# Antibody mutations against an EsaB/YukD family protein

The target was an EsaB/YukD family protein from Lachnospiraceae: MILVDIYIPSVDKNYDFQVNENISVDNLTMEISEMIGNETKSGKIRETEDFMLCSLDQNKVLKKYNTLKDCGIKNGSRLMLV

The starting antibody Fv, numbered sequentially along each chain: VH: QVQLQESGPGLVKPSETLSLTCTVSGGSIINLKHIWGWIRQPPGKGLEWIGSIRYRGRTNYNPSLKSRVTISVDTSKNQFSLKMNSMTAADTAVYYCARLRPPSAIKRIDDTDDHEHYWGQGTLVTVSS VL: QSALTQPPSVSGAPGQRVAISCTGSSANIGAGFTVHWYQQLPRTAPKLLIYGNDKRASGVPDRFSGSQSGTSASLVITGLQPEDEADYFCQSLDNTDRAEVFGTGTKVTVL

Predicted structure:
């Protein structure tokens, strides 16, 4: 498990998550969107195929089918879900 | 205290549609942290997840059943329902409704750790001529 | 659909330790999804026992413990008691359509 900070512009909040680094980017975005959509009462959280996960540290979009480990995501990494 | 109760027919003819309803009492079906699930268990066998629904209507289904399953929610009645088409003898089972928190690959650090699961008592559905 | 693999049965004398394995794959436990454990007494609905790999549900004695490693999980019961005789199921999430997947179930017999 690694600790990551994820900014979600649609709700304008940063969240700290413990995540398994072997999770794919695709599955991570799906997990986040379901949890945030369930918790915020907002109907604005969409299906994961509409989201991208970006590294703010690497300044790039992470490949959907790579794991966080494959993308070089580590403890303290800063991510953004768009 | 939250209680779940399944209701519907105990006997279904082959090729017909099963329709079950779960009535939630002692709490609201409008729930931000939990999901509403249907699980079945053939007599003497293991548990099989059928599907789940969130109170706003988003569903997830077991891929092997997805083509013949529909789960719905009626927040005004505090109920959620299962329809399963084209029933066969292999679908004979005890059917449970439940309020669950599913397994996850992530944990938000400031999340409450509320894992209070509730299951109905189960209802036996027999598929027979 | 694939199920998580569990031994069909395990047994132990009162006071002994038993362990139940739950074997998954890279598509579920190995993809980082946690494991829940359920206890099912005869003619009753399942009851949540362990969640999130290793956390005990409310009211569960500390003689029940869970762990996860690689693509597998384990439930350990220490100080085995007659009331522990039940069926035990593990559960995880599969990345295919985000399907919840149960284990095949293990009958614990107290000798």
């Amino acid at each position: 498990m690694i600790l990551v900070d994820i900014y979600i512009p649609s709700v304008d909040k940063n969240y700290d998550f413990q995540v398994n680094e072997n999770i794919s980017v695709d599955n991570l975005t799906m997990e986040i969107s379901e949890m945030i959509g369930n918790e915020t009462k907002s109907g604005k959280i969409r299906e994961t195929e509409d989201f991208m996960l970006c590294s703010l540290d690497q300044n790039k979009v992470l490949k959907k089918y790579n794991t966080l480990k494959d993308c070089g995501i580590k403890n303290g990494s800063r991510l953004m879900l768009v | 205290q939250v209680q779940l109760q399944e209701s519907g027919p105990g006997l279904v003819k082959p090729s017909e549609t099963l329709s079950l309803t779960c009535t939630v009492s002692g709490g609201s079906i409008i729930n931000l942290k939990h999901i509403w699930g249907w699980i079945r268990q053939p007599p003497g066998k293991g548990l099989e997840w059928i599907g789940s629904i969130r109170y706003r209507g988003r569903t997830n289904y077991n891929p092997s059943l997805k083509s013949r399953v529909t789960i719905s929610v009626d927040t005004s009645k505090n109920q959620f329902s299962l329809k399963m088409n084209s029933m066969t003898a292999a679908d004979t089972a005890v059917y449970y409704c439940a309020r669950l928190r599913p397994p996850s690959a992530i944990k938000r650090i400031d999340d409450t750790d509320d894992h209070e699961h509730y299951w109905g008592q189960g209802t036996l559905v027999t598929v027979s001529s | 659909q694939s199920a998580l693999t569990q031994p069909p049965s395990v047994s132990g004398a009162p006071g002994q330790r038993v362990a139940i394995s739950c074997t998954g794959s890279s598509a579920n436990i190995g993809a980082g999804f946690t494991v829940h454990w359920y206890q099912q007494l005869p003619r009753t609905a399942p009851k949540l026992l362990i969640y999130g790999n290793d956390k005990r549900a409310s009211g569960v004695p500390d003689r029940f413990s869970g762990s996860q490693s690689g693509t597998s999980a384990s439930l350990v019961i220490t100080g085995l008691q007659p009331e522990d005789e039940a069926d035990y199921f593990c559960q995880s999430l599969d990345n295919t359509d985000r399907a919840e997947v149960f284990g095949t179930g293990t009958k614990v017999t107290v000798l």

All structures and outcomes here were computed, with each mutant judged by a prediction of its interface and none by experiment.

## Heavy-chain I106M and light-chain R98Y

Heavy-chain I106 lay against target F17, V19, E31, I32 and M35, while light-chain R98 formed salt bridges with target E31 and E34. The mutant came out behind the starting design in the prediction. The pose shifted, methionine traded target M35 for L28, and tyrosine hydrogen-bonded to E31. That neutral bond may have been a poor substitute for charge pairing.

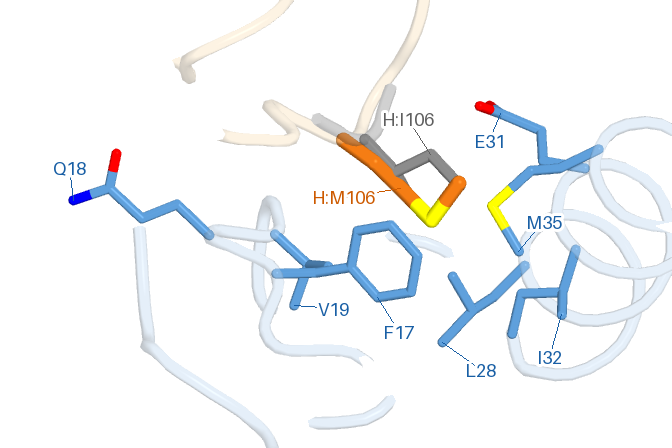
Heavy-chain I106M near target F17, V19, L28, E31, I32 and M35, with the old side chain gray, the new one orange and target residues blue. Here and below, any dashes link polar atoms that lie close in one sampled model; a bond that most other predictions lack is treated as absent in the text.

## Heavy-chain N60W and I109G

N60 only grazed target E34. I109 packed against target L3, D16 and Q18, and its backbone hydrogen-bonded to that of D16. By the score, this mutant was inferior to the start. In an altered pose, tryptophan reached target M30, but glycine held no steady contact. Removing the side chain and making the loop more flexible probably loosened its grip on the target strand.

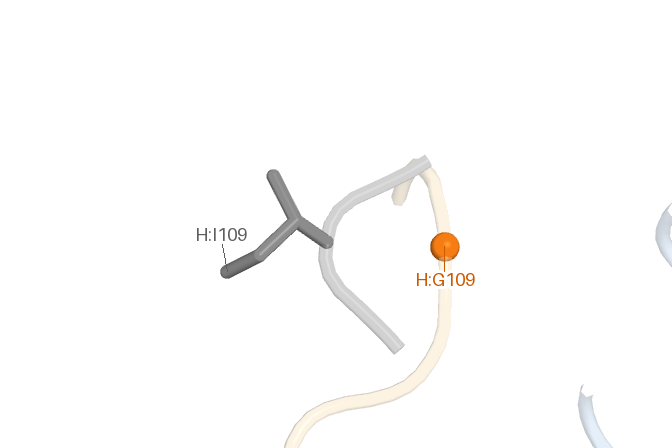
Heavy-chain I109G, with the old binder overlaid on the new pose and no target residue near enough to draw.

## Heavy-chain R56N and light-chain N95S

Heavy-chain R56 rested on target K41 and S42 and hydrogen-bonded to their backbone; light-chain N95 brushed target N27. The mutant came out ahead in the prediction and became the best design so far. The new asparagine bonded to the backbone of target G37 and packed against G43, while serine remained peripheral. A short, neutral amide may have suited this helix end better than a positive charge beside K41, though neither mutation was tested alone.

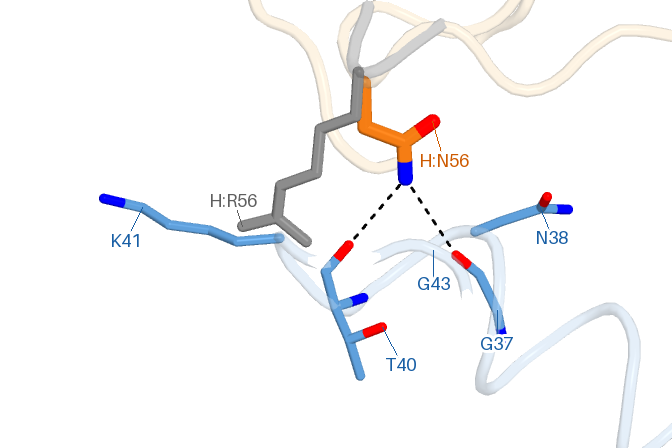
Heavy-chain R56N near target G37, N38, T40, K41 and G43, with the old binder overlaid on the new pose.

## Light-chain F33Y and R98Y

F33 leaned on target E31, and R98 touched target M30 while pairing with E31 and E34. This mutant was expected to be a far weaker binder than the best design so far. Y33 added a hydrogen bond to E31, and Y98 packed against M30 and E34, but the arginine's salt bridges were gone. The acidic helix face seemed to need a positive partner.

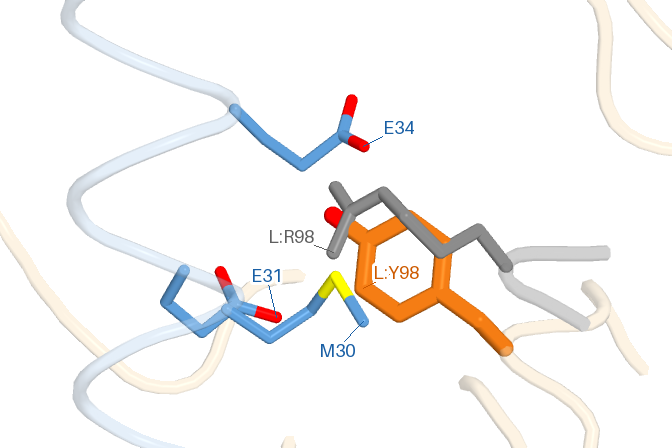
Light-chain R98Y beside target M30, E31 and E34.

## Heavy-chain R54F and R108I

R54 hydrogen-bonded to target N38, while R108 lay along target Y15 and F17 and formed a salt bridge with E39. The prediction put the mutant behind. Phenylalanine kept only packing against N38, and isoleucine only against F17. Arginine offers both a greasy stem and a charged tip, and these replacements apparently supplied just the first.

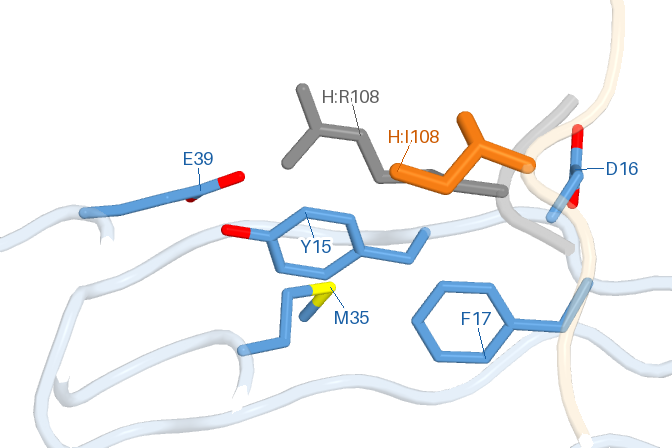
Heavy-chain R108I with target Y15, D16, F17, M35 and E39.

## Heavy-chain A105Y and I109L

A105 sat in light contact with target Q18, V19, N20, I23 and E31; I109 held target L3, D16 and Q18. The mutant was far inferior by the score. No reliable pose emerged, so its contacts could not explain the result. Crowding by tyrosine in a space fit for alanine was one possibility.

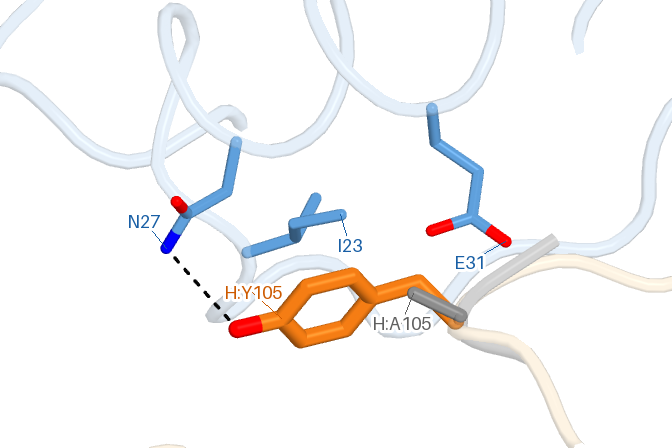
Heavy-chain A105Y with target I23, N27 and E31.

## Heavy-chain L32D and light-chain G32H

Heavy-chain L32 skimmed target N38 and E39, and light-chain G32 scarcely reached target N20. Expected to be a stronger binder, this mutant became the best design so far. Aspartate made no steady contact, whereas histidine settled against target N20, N22 and I23 and hydrogen-bonded to the N22 backbone. Covering this loop with a ring was the likelier source of the gain.

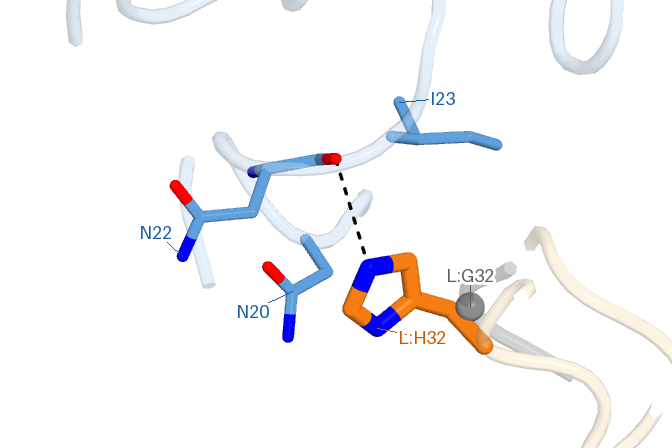
Light-chain G32H beside target N20, N22 and I23.

## Heavy-chain I35Y and light-chain H32F

Heavy-chain I35 had no lasting contact with the target, while light-chain H32 covered target N20, N22 and I23. The mutant proved superior by the score, and both mutations were carried forward. Tyrosine reached far enough to hydrogen-bond with target E34 and N38. Phenylalanine preserved the loop packing without histidine's hydrogen bond, suggesting that the ring mattered more than its polarity.

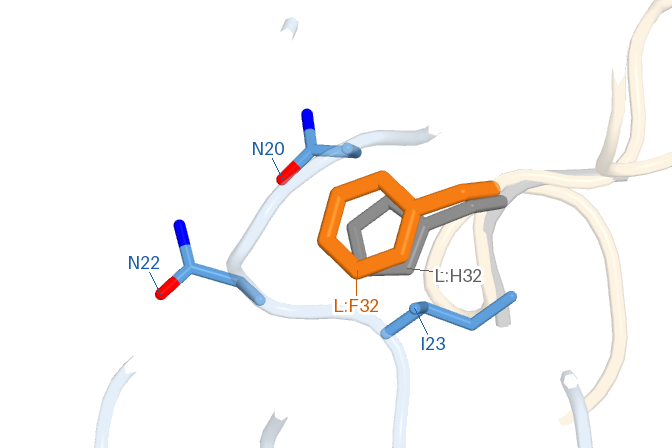
Light-chain H32F beside target N20, N22 and I23.

## Heavy-chain R54A and K107Y

R54 now engaged target E34 through a salt bridge as well as bonding to N38. K107 made a backbone-to-backbone hydrogen bond with target Q18. The mutant fell behind the best design so far in the prediction. Tyrosine retained the backbone bond, but alanine barely reached N38. Losing the arginine's polar contacts was a plausible cost, as with heavy-chain R54F.

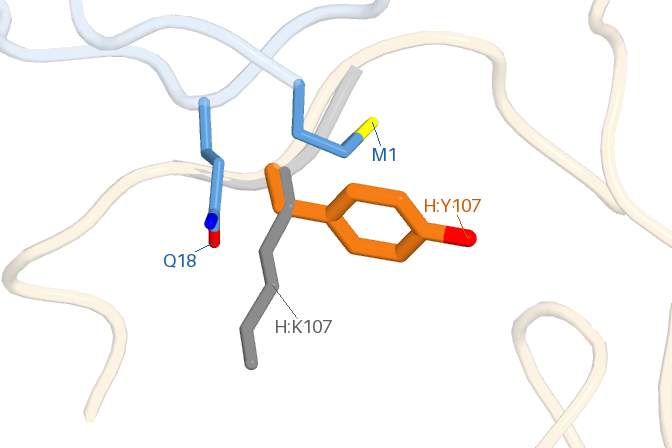
Heavy-chain K107Y near target M1 and Q18.

## Heavy-chain K107Y and light-chain F32H

Heavy-chain K107 bonded to the target Q18 backbone, and light-chain F32 rested on target N20, N22 and I23. A weaker binder was expected from this pair. Tyrosine again kept the backbone bond, while histidine hydrogen-bonded to N20 but lacked the I23 contact. Phenylalanine may have suited that hydrophobic side chain better, although the accompanying tyrosine prevented a clean comparison.

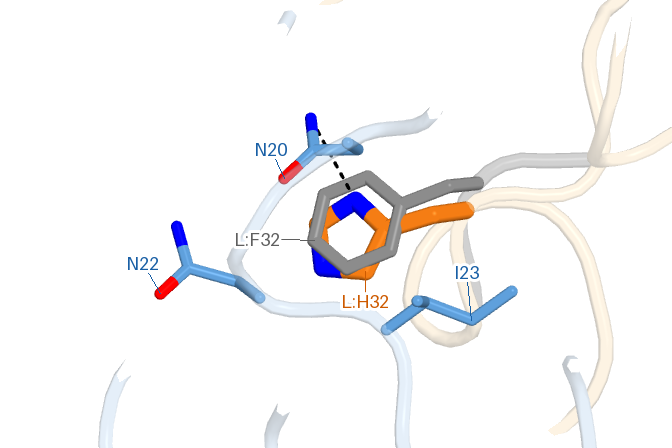
Light-chain F32H beside target N20, N22 and I23.

## Heavy-chain K107Y and I109L

Both original residues hydrogen-bonded to the backbone of the same target strand, and I109 also packed against target L3, D16, F17 and Q18. The score rated the mutant inferior. The backbone bonds survived, but leucine lost F17 and Q18, and the pose moved. Isoleucine, which branches nearer the backbone and favors extended conformations, may have fitted the strand more closely.

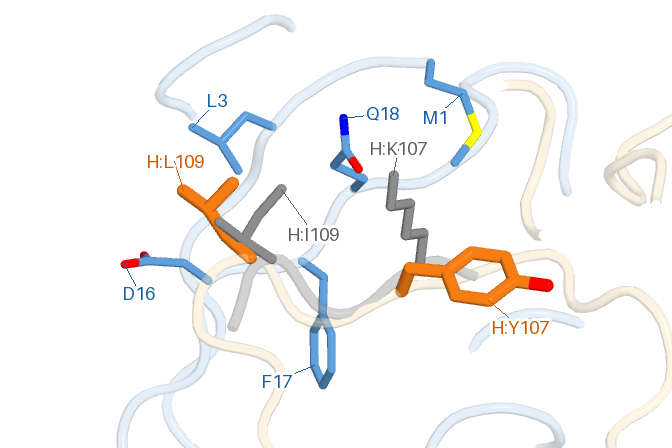
Heavy-chain I109L and K107Y with target M1, L3, D16, F17 and Q18.

## Heavy-chain R58Y and K107Y

R58 paired with target E34, lay against G37, G43 and I45, and hydrogen-bonded to the G43 backbone. K107 bonded to the target Q18 backbone. This mutant came out far behind in the prediction. Y107 kept its bond, but Y58 had no steady contact, and nearby heavy-chain R54 and N56 lost polar contacts too. Since the other K107Y mutants fell less, R58 probably anchored this network.

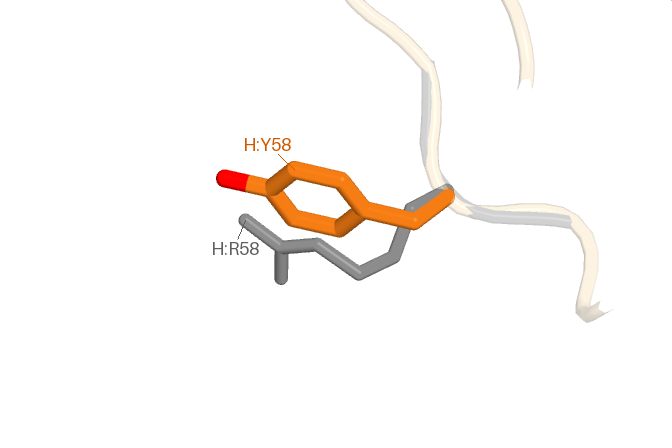
Heavy-chain R58Y, with the old binder overlaid on the new pose and no target residue within drawing distance.

## Heavy-chain I109F and light-chain R98P

Heavy-chain I109 spanned target L3, D16, F17 and Q18, while light-chain R98 bridged target E31 and E34. The mutant was expected to bind more weakly. Phenylalanine, like leucine, gave up F17 and Q18, and proline touched only target M30. Poorer strand packing and lost charge pairing could each have contributed.

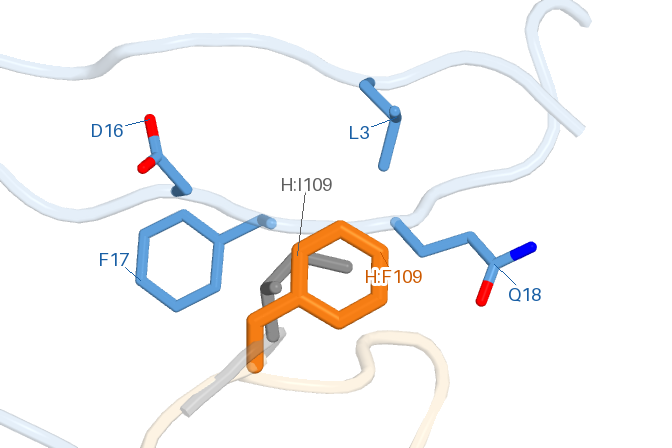
Heavy-chain I109F with target L3, D16, F17 and Q18.

## Light-chain A31V and R98F

A31 made glancing contact with target I23 and N27, and R98 held its salt bridges to target E31 and E34. By the score, the mutant was far inferior. Valine merely brushed target N20; phenylalanine packed against M30 and E31 with no charge to offer. Several heavy-chain polar contacts also disappeared. Every mutant lacking R98 had fallen behind, pointing to its charge, though each carried a second mutation.

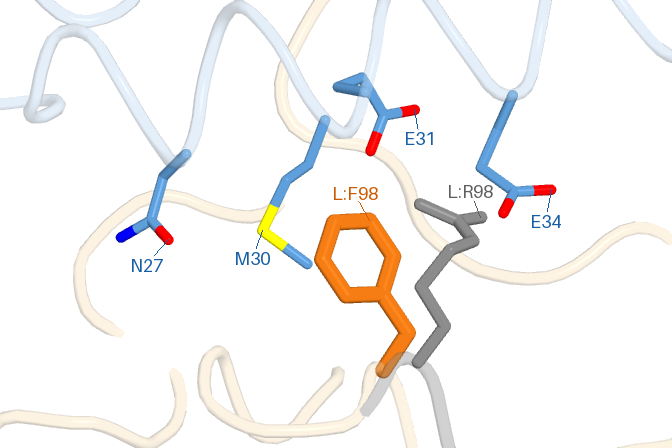
Light-chain R98F with target N27, M30, E31 and E34.

## Heavy-chain N31D and N60Y

N31 had no steady target contact, and N60 lay just within reach of target E34. The prediction placed this mutant behind. Aspartate stayed out of contact, while tyrosine packed against E34 and hydrogen-bonded to it. However, heavy-chain R54 lost its E34 salt bridge, and heavy-chain Y35 and N56 lost bonds to target N38. The large ring may have disturbed an already well-occupied site.

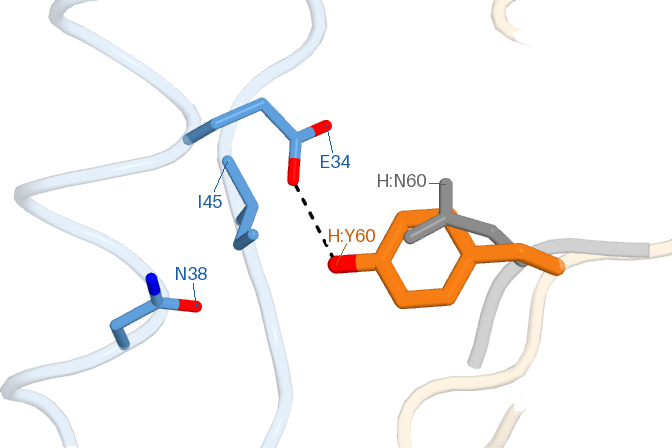
Heavy-chain N60Y near target E34, N38 and I45.

## The resulting design

The best design overall combined heavy-chain L32D, I35Y and R56N with light-chain G32F and N95S. It came out far ahead of the start, with a confidently predicted interface.

Its sequences were: VH: QVQLQESGPGLVKPSETLSLTCTVSGGSIINDKHYWGWIRQPPGKGLEWIGSIRYNGRTNYNPSLKSRVTISVDTSKNQFSLKMNSMTAADTAVYYCARLRPPSAIKRIDDTDDHEHYWGQGTLVTVSS VL: QSALTQPPSVSGAPGQRVAISCTGSSANIGAFFTVHWYQQLPRTAPKLLIYGNDKRASGVPDRFSGSQSGTSASLVITGLQPEDEADYFCQSLDSTDRAEVFGTGTKVTVL

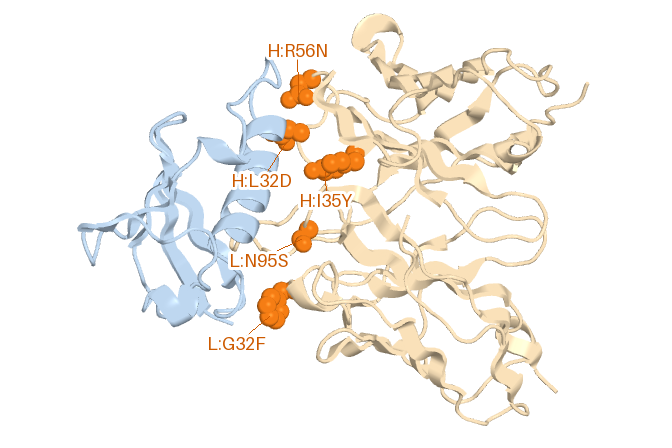
The final complex, with the target pale blue, the binder pale orange and side chains that differ from the start as orange spheres.

## What the predictions favored

On the target's acidic helix, the predictions favored arginines: light-chain R98 for E31 and E34, heavy-chain R54 and R58 for E34, and heavy-chain R108 for E39. Neutral hydrogen-bonding side chains complemented them, with heavy-chain Y35 reaching target E34 and N38, and heavy-chain N56 meeting the backbone at the helix end.

Along the target strand, the preferred heavy-chain loop had a small residue at 105, isoleucines at 106 and 109 for packing, and backbone bonds from 107 and 109 to target Q18 and D16. An aromatic ring at light-chain 32 covered target N20, N22 and I23.

The changes to avoid were neutral replacements for those arginines, substitutions of either isoleucine, and large rings at heavy-chain 60, 105 or 107. Because mutations always came in pairs, these preferences remained inferences, best supported where different pairings agreed, as at light-chain 98 and heavy-chain 109.